# Design review: a minibinder against a Niveispirillum VapC toxin

The target was a VapC family toxin from a type II toxin-antitoxin system of Niveispirillum. Its site spanned several helices and adjoining loops, mixing hydrophobic and charged side chains.

Target sequence: MSFVVDSSVVLTWLLPDEAREDLRPLFRRMTLSGAHAPILLRYEVTNVLVNAQRRSRIGAAYRQGAVADLEIMPIRYSVPLQSTSMARIAELAVTHGLTGYDAAYLALALDLGLPLASIDKQLLQVATLLGVPTL

Starting binder, 83 residues: MKLKDMSIDELISLLSFLRFYSVVYPEQEEKVQEIVKEIAKIALEKLKEDPNDKDYKGLAIFIKFQFPDLKDWVEKGEEELKQ

Modelled complex:
């Protein structure tokens, strides 16, 4: 029941103007059964929240609450420590026209044999091409 | 410790806990909603004193988004502040 989650999905759970009702069941699934992500997710989400505050989409108290929610989420984070990890991510990105950030999520889903949750259409198309189930 | 004595940081931490707690223990939803409403009342009281308080505005928005079943209830309280 576990899955790899990317920052696009997590942000639908944290930012009111990105909320998607169809992803509420996935929030419940993550809360009850956990999810996986590259450690990169922590920095990507935090950066979006900081910029949202800077652009007055949210205030400081809201940003603090969103960060607190992120810290509570039962997400198991992976760090790419094997000597071939970055080369594999780069090769996936170049081969399939992805950013390196998106390729990191795809590489993790492939490594763990887990479905990938994202709202990024290009990433989902590549995941499907490679036989990764998508949520 | 009474909710009215808690700092905004402590109230935010409690709300985050309650969001996940209500998913794990859905049978406690009524009790969770009672607590969240009390926190919302604190935010509304602060906004009555200072309508431009960005922190308690943010707390009210956080409550409405994280606990959507309470959104209409909170918005009614916010509209009452304008009257």
């Amino acid at each position: 029941m576990s899955f790899v989650v990317d920052s696009s999905v997590v942000l639908t759970w944290l930012l009111p103007d990105e909320a998607r009702e169809d992803l509420r069941p996935l929030f419940r699934r993550m809360t009850l059964s956990g999810a996986h992500a590259p450690i990169l997710l922590r920095y990507e989400v935090t950066n979006v929240l900081v910029n949202a505050q800077r652009r007055s989409r949210i205030g400081a108290a809201y940003r603090q609450g969103a960060v607190a929610d992120l810290e509570i989420m039962p997400i198991r984070y992976s760090v790419p420590l094997q000597s071939t990890s970055m080369a594999r991510i780069a090769e996936l990105a170049v081969t399939h026209g992805l950013t390196g950030y998106d390729a990191a999520y795809l590489a993790l889903a492939l490594d763990l044999g887990l479905p990938l949750a994202s709202i990024d259409k290009q990433l989902l198309q590549v995941a499907t091409l490679l036989g990764v189930p998508t949520l | 410790m009474k909710l009215k004595d808690m700092s905004i940081d402590e109230l935010i931490s409690l709300l985050s806990f309650l969001r996940f707690y209500s998913v794990v223990y859905p049978e406690q939803e009524e009790k969770v909603q009672e607590i969240v409403k009390e926190i919302a009342k604190i935010a509304l009281e602060k906004l009555k004193e200072d309508p431009n308080d960005k922190d308690y505005k943010g707390l009210a928005i956080f409550i409405k988004f994280q606990f959507p079943d309470l959104k209409d209830w909170v918005e009614k309280g916010e509209e009452e502040l304008k009257q």

All structures and binding outcomes were computed, not measured. Each candidate was made from the reference, the best design so far, and compared with it. Mutations always refer to the binder.

## Helices 1 and 3 across the site

The first candidate was Ile12→Val + Phe20→Tyr + Phe65→Pro. In helix 1, Ile12 had touched target Ala61 and Gln64, and Phe20 the patch around target Phe27; in helix 3, Phe65 had covered target Trp13 through Pro16 and Ala19. Predicted binding was probably indistinguishable from the reference, which stayed. The pose shifted, Tyr20 hydrogen-bonded to target Asp69, and Pro65 met target Ala19 through Glu21. New contacts may have offset those lost.

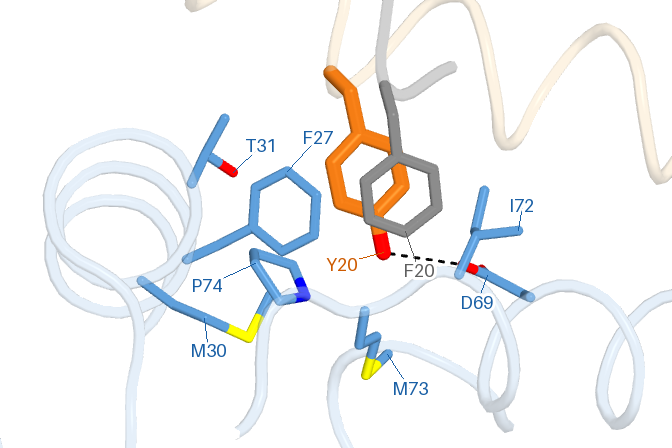
Phe20→Tyr near target Phe27 and Asp69, with the old side chain gray, the new one orange and target residues blue. Here and below, any dashes link polar atoms that lie close in one sampled model; the text goes by what most predictions agree on, which may be fewer bonds.

Arg19→Phe + Val24→Thr replaced an arginine that had salt-bridged target Asp69, lain against Phe27 and hydrogen-bonded to the Trp13 backbone. Val24 had grazed target Thr31 and Leu32. Modelled binding worsened sharply. No reliable pose emerged, perhaps because nothing compensated for the arginine's polar bonds.

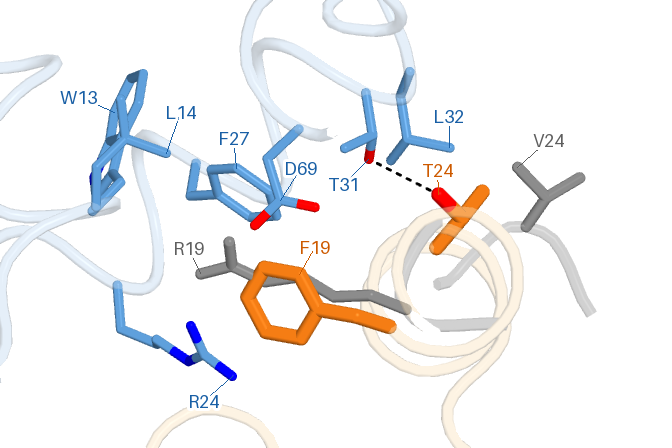
Arg19→Phe + Val24→Thr near target Trp13, Phe27, Thr31 and Asp69.

Phe20→Trp + Asp55→Thr + Leu59→Thr changed the ring facing target Phe27 and two helix 3 residues beside target Ala61. The variant was expected to lose much of its affinity. It could not be placed confidently; tryptophan may have been too bulky for that patch.

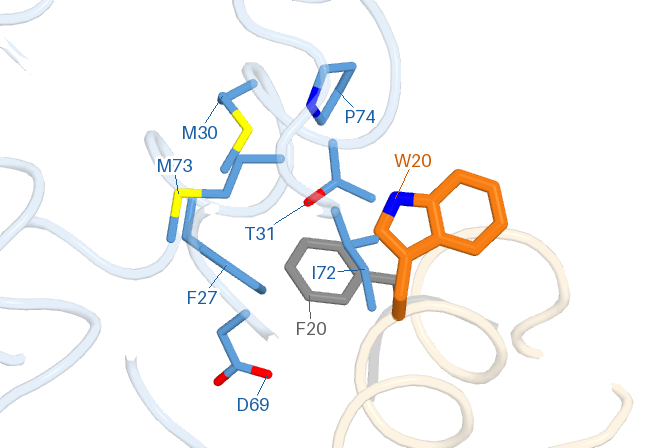
Phe20→Trp, laid onto the earlier pose, near target Phe27, Ile72 and Met73.

Phe20→His + Ile61→Leu + Pro68→Ala altered residues resting on target Phe27, Tyr62 and Arg24, respectively. Against the reference, its computed binding was judged worse. His20 hydrogen-bonded to target Asp69, Leu61 moved to target Pro16, and Ala68 made no lasting contact. A more polar ring and the lost proline packing were both plausible costs.

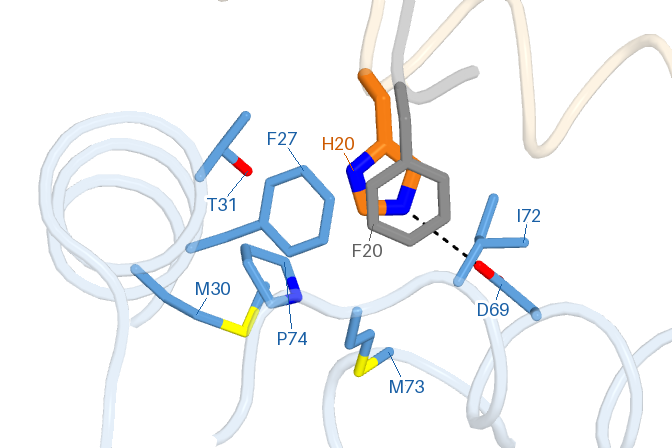
Phe20→His near target Phe27, Asp69 and Ile72.

## The target's Gly59 loop and Trp13 region

Gly58→Asn added a side chain in helix 3, where glycine had only brushed target Tyr62. When introduced, it improved predicted binding, and the candidate became the reference. Asn58 lay against target Gly59 and Tyr62 and hydrogen-bonded to the Gly59 backbone. Its short amide probably suited the exposed main chain of this loop.

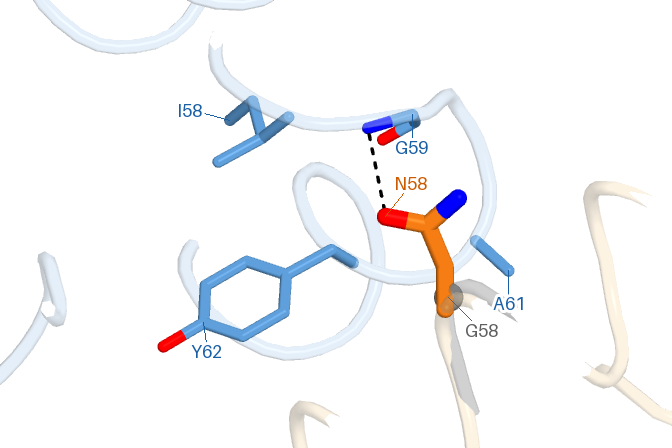
Gly58→Asn near target Gly59 and Tyr62.

Next came Ile12→Leu + Arg19→Tyr + Phe62→Arg + Phe65→Ile, at residues whose target partners included Ala61, Asp69, Tyr62 and Trp13, respectively. The prediction flagged it as probably far looser than the reference. No dependable pose remained. Removing two aromatic contacts along with the salt bridge may have stripped too much at once.

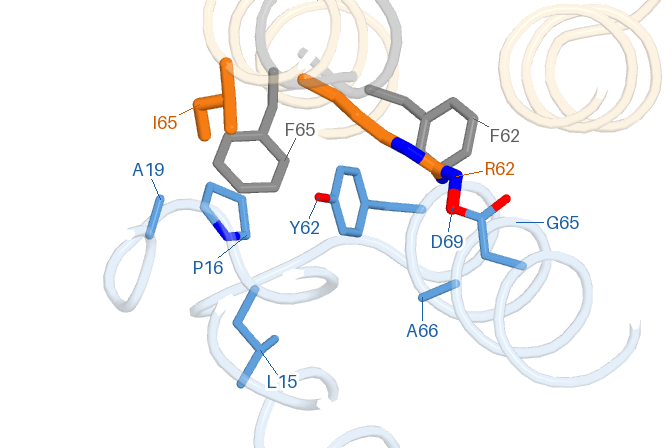
Phe65→Ile + Phe62→Arg near target Pro16, Tyr62 and Asp69.

In Arg19→Lys + Asn58→Gln + Phe62→Ala + Gln66→Ser, Arg19 and Gln66 had bonded to target Asp69, while Asn58 and Phe62 had met target Tyr62. Computed binding fell steeply. Without a trustworthy pose the cause was unclear, though the longer glutamine might have misplaced the amide that bonded to the loop.

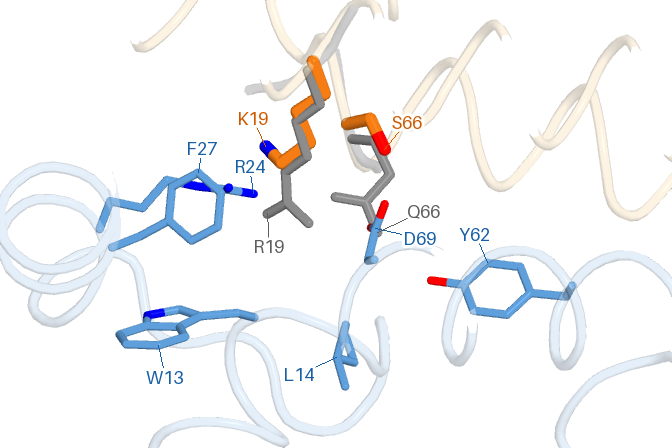
Arg19→Lys + Gln66→Ser, laid onto the earlier pose, near target Trp13 and Asp69.

Ile12→Val + Val23→Leu + Lys41→Glu + Asn58→Glu followed. Ile12 had touched target Ala61, Val23 target Thr31 and Leu32, and Asn58 the loop; Lys41, in helix 2, had no stable partner. The variant was predicted to lose substantial affinity and had no clear pose. Glutamate cannot donate a hydrogen bond as asparagine does, which may have contributed.

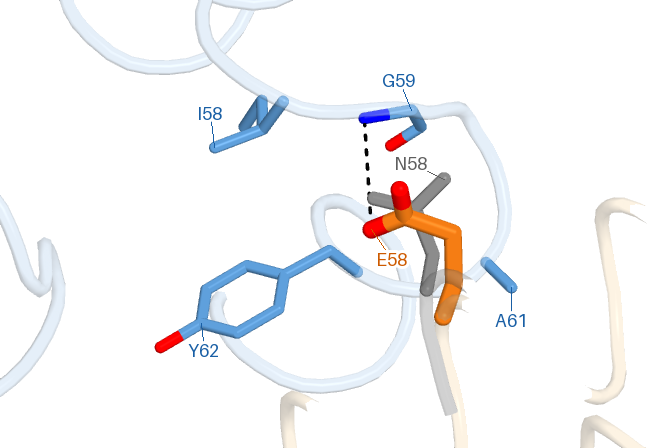
Asn58→Glu near target Gly59 and Tyr62.

Asp9→Ser + Arg19→Trp + Lys54→Met + Asp55→Asn involved both contact helices. Asp9 had bonded to target Gln64 and Arg19 to target Asp69; Lys54 had no lasting contact, and Asp55 had skimmed target Ala61. Its modelled binding was judged better, and all four mutations were carried forward.

In a shifted pose, Trp19 packed against target Trp13 and Phe27, Met54 lay along target Ser56 through Gly59, and Asn55 hydrogen-bonded to the backbone of target Ala61 and Tyr62. Ser9 made little contact. Broad nonpolar packing and backbone bonds apparently outweighed the lost salt bridge, although no single mutation could be credited.

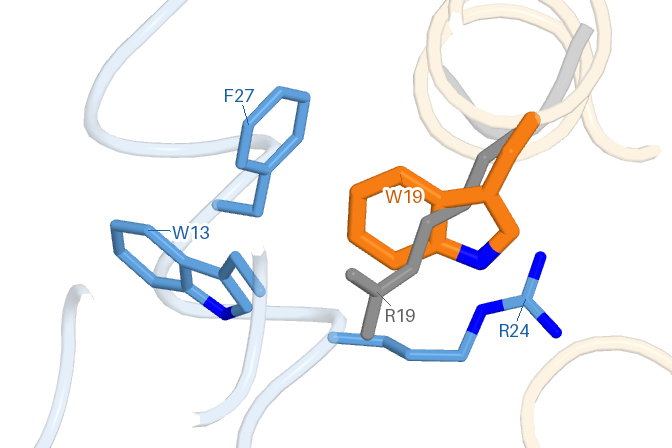
Arg19→Trp near target Trp13, Arg24 and Phe27, with the earlier binder laid onto the candidate's pose.

## The surfaces around target Phe27 and Tyr62

Phe20→Leu + Gln66→Val replaced residues that now rested on target Phe27 and Ala19, respectively. Introduced together, they severely impaired predicted binding. No convincing pose was found; leucine may have been a poor substitute for a flat ring, though the valine could also have mattered.

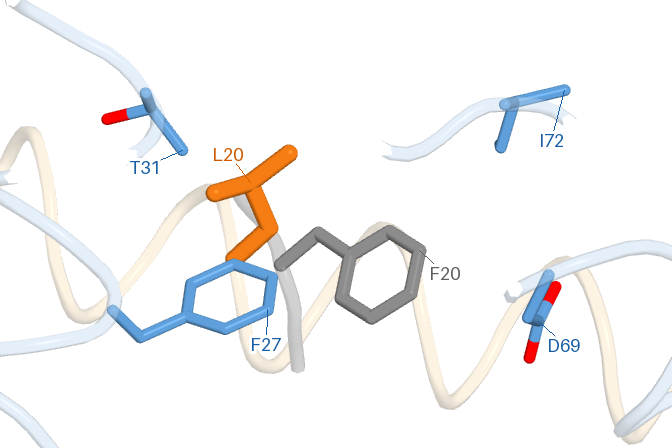
Phe20→Leu near target Phe27 and Ile72.

Asn52→Asp + Ile61→Gly + Phe62→Ala changed a binder loop residue with no stable contact and trimmed two side chains touching target Pro16. The model flagged it as probably tighter, making it the reference. Ala62 met target Tyr62, Gly61 grazed target Pro16, and Asp52 stayed free. Binder Phe20 regained target Ile72, and binder Val23 gained target Thr31 and Leu32. Less bulk on helix 3 may have let helix 1 settle more closely.

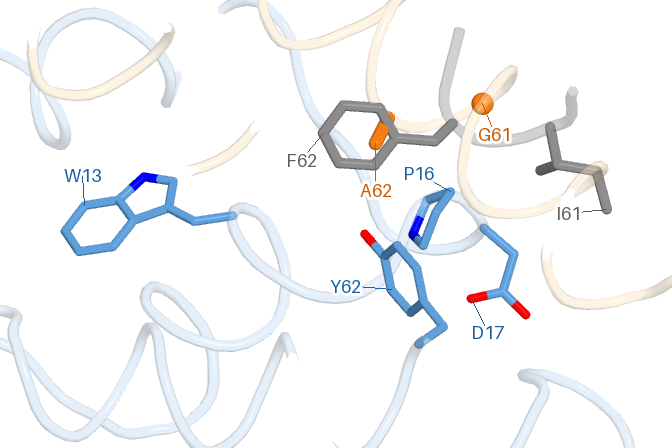
Phe62→Ala + Ile61→Gly near target Pro16, Asp17 and Tyr62.

Val23→Leu + Asn58→Tyr enlarged a valine nestled among target Phe27, Arg28, Thr31 and Leu32, and an asparagine bonded to the backbone of target Arg57 and Gly59. Expected binding worsened greatly, leaving no reliable pose. Tyrosine probably could not reproduce those bonds, and leucine may have crowded the valine's niche.

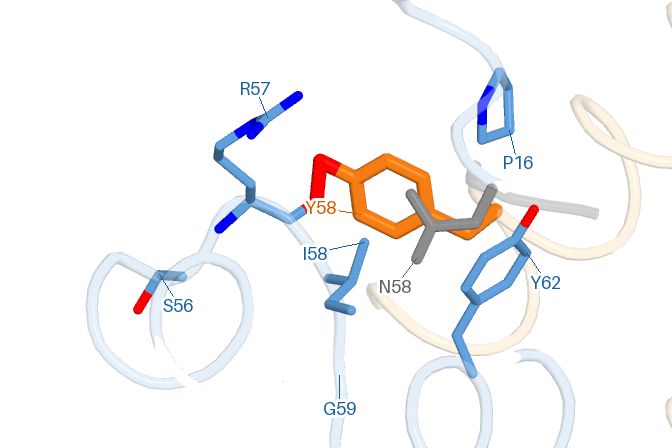
Asn58→Tyr near target Arg57, Gly59 and Tyr62.

## Helix 1 beside target Thr31 and Asp69

In Val24→Lys + Ala60→Leu, the valine had lightly touched target Thr31 and Leu32, and the alanine had no persistent contact. The variant was predicted to gain affinity and became the reference. Lys24 leaned on target Thr31, binder Phe20 picked up target Met73, and Leu60 remained off the interface. Lysine's longer reach may have helped; the contacts revealed no role for the leucine.

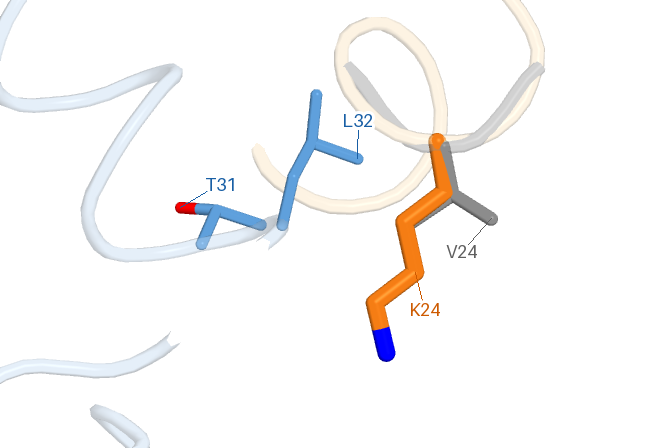
Val24→Lys near target Thr31 and Leu32.

Phe20→Met + Asn55→His exchanged the ring on target Phe27, Ile72 and Met73 and the amide bonded to the backbone of target Ala60 through Tyr62. Its computed binding was judged far worse than the reference's. The pose was uncertain, plausibly because both the ring's fit and the amide's geometry were lost.

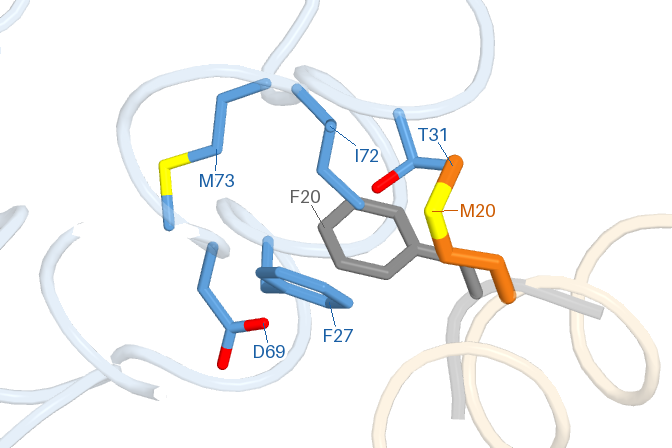
Phe20→Met, laid onto the earlier pose, near target Phe27, Ile72 and Met73.

Phe20→Tyr + Lys24→Arg + Ala62→Val enlarged residues touching target Phe27, Thr31 and Tyr62, respectively. In this binder, they greatly impaired modelled binding. Tyr20 traded target Met73 for Thr31, binder Arg24 found no stable partner, Val62 made only glancing contacts, and binder Trp19 lost target Trp13. Since Tyr20 had been tolerated earlier, its companions or the changed setting probably mattered.

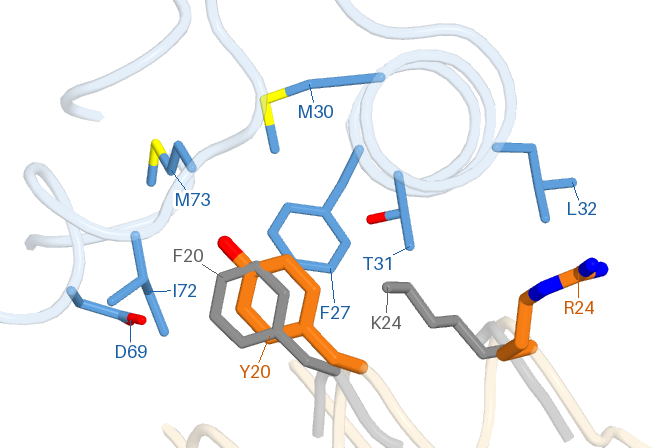
Phe20→Tyr + Lys24→Arg near target Phe27, Thr31 and Met73.

Ser16→Gly + Leu59→Gly removed a hydroxyl bonded to target Asp69 and a side chain brushing target Tyr62. Predicted binding was probably indistinguishable from the reference, which was retained. Both glycines only grazed the target, while binder Phe20 gained contact with target Asp69. The serine's bond appeared dispensable in this setting.

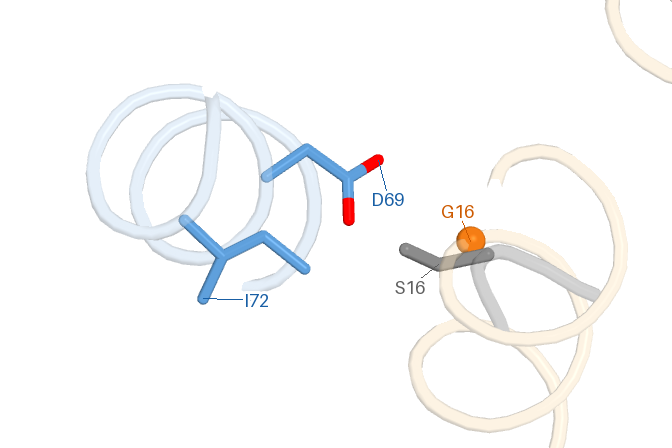
Ser16→Gly near target Asp69 and Ile72.

## The whole interface

The best design combined Asp9→Ser + Arg19→Trp + Val24→Lys + Asn52→Asp + Lys54→Met + Asp55→Asn + Gly58→Asn + Ala60→Leu + Ile61→Gly + Phe62→Ala. It was predicted to bind far better than the start, with a confidently modelled interface.

Final sequence: MKLKDMSISELISLLSFLWFYSVKYPEQEEKVQEIVKEIAKIALEKLKEDPDDMNYKNLLGAIKFQFPDLKDWVEKGEEELKQ

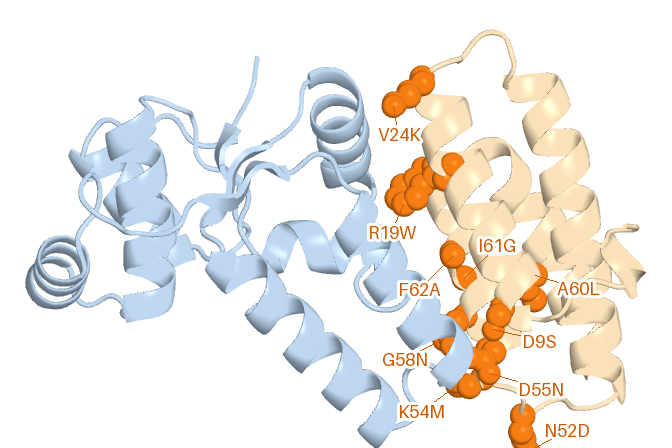
The final complex, with the target pale blue, the binder pale orange and side chains that differ from the start as orange spheres.

The predictions favored a hydrophobic face on binder helix 1: Trp19 against target Trp13 and Phe27, Phe20 against target Phe27, Ile72 and Met73, and compact Val23 beside target Thr31, which Lys24 also reached. Binder Ile8 and Ile12 covered target Ala61.

On helix 3, they favored short amides, Asn55 and Asn58, bonding to the target backbone in and beside the Gly59 loop, with Met54 lying alongside. Small residues suited binder positions 61 and 62 in the final pose, while Phe65 covered target Trp13 and Ala19. Only Asn58's benefit was shown in isolation.

The predictions generally disfavored candidates that replaced binder Phe20 or enlarged Val23, Asn55 or Asn58, although those mutations always came with others. Overall, they favored close packing and backbone hydrogen bonds over preserving the salt bridge to target Asp69.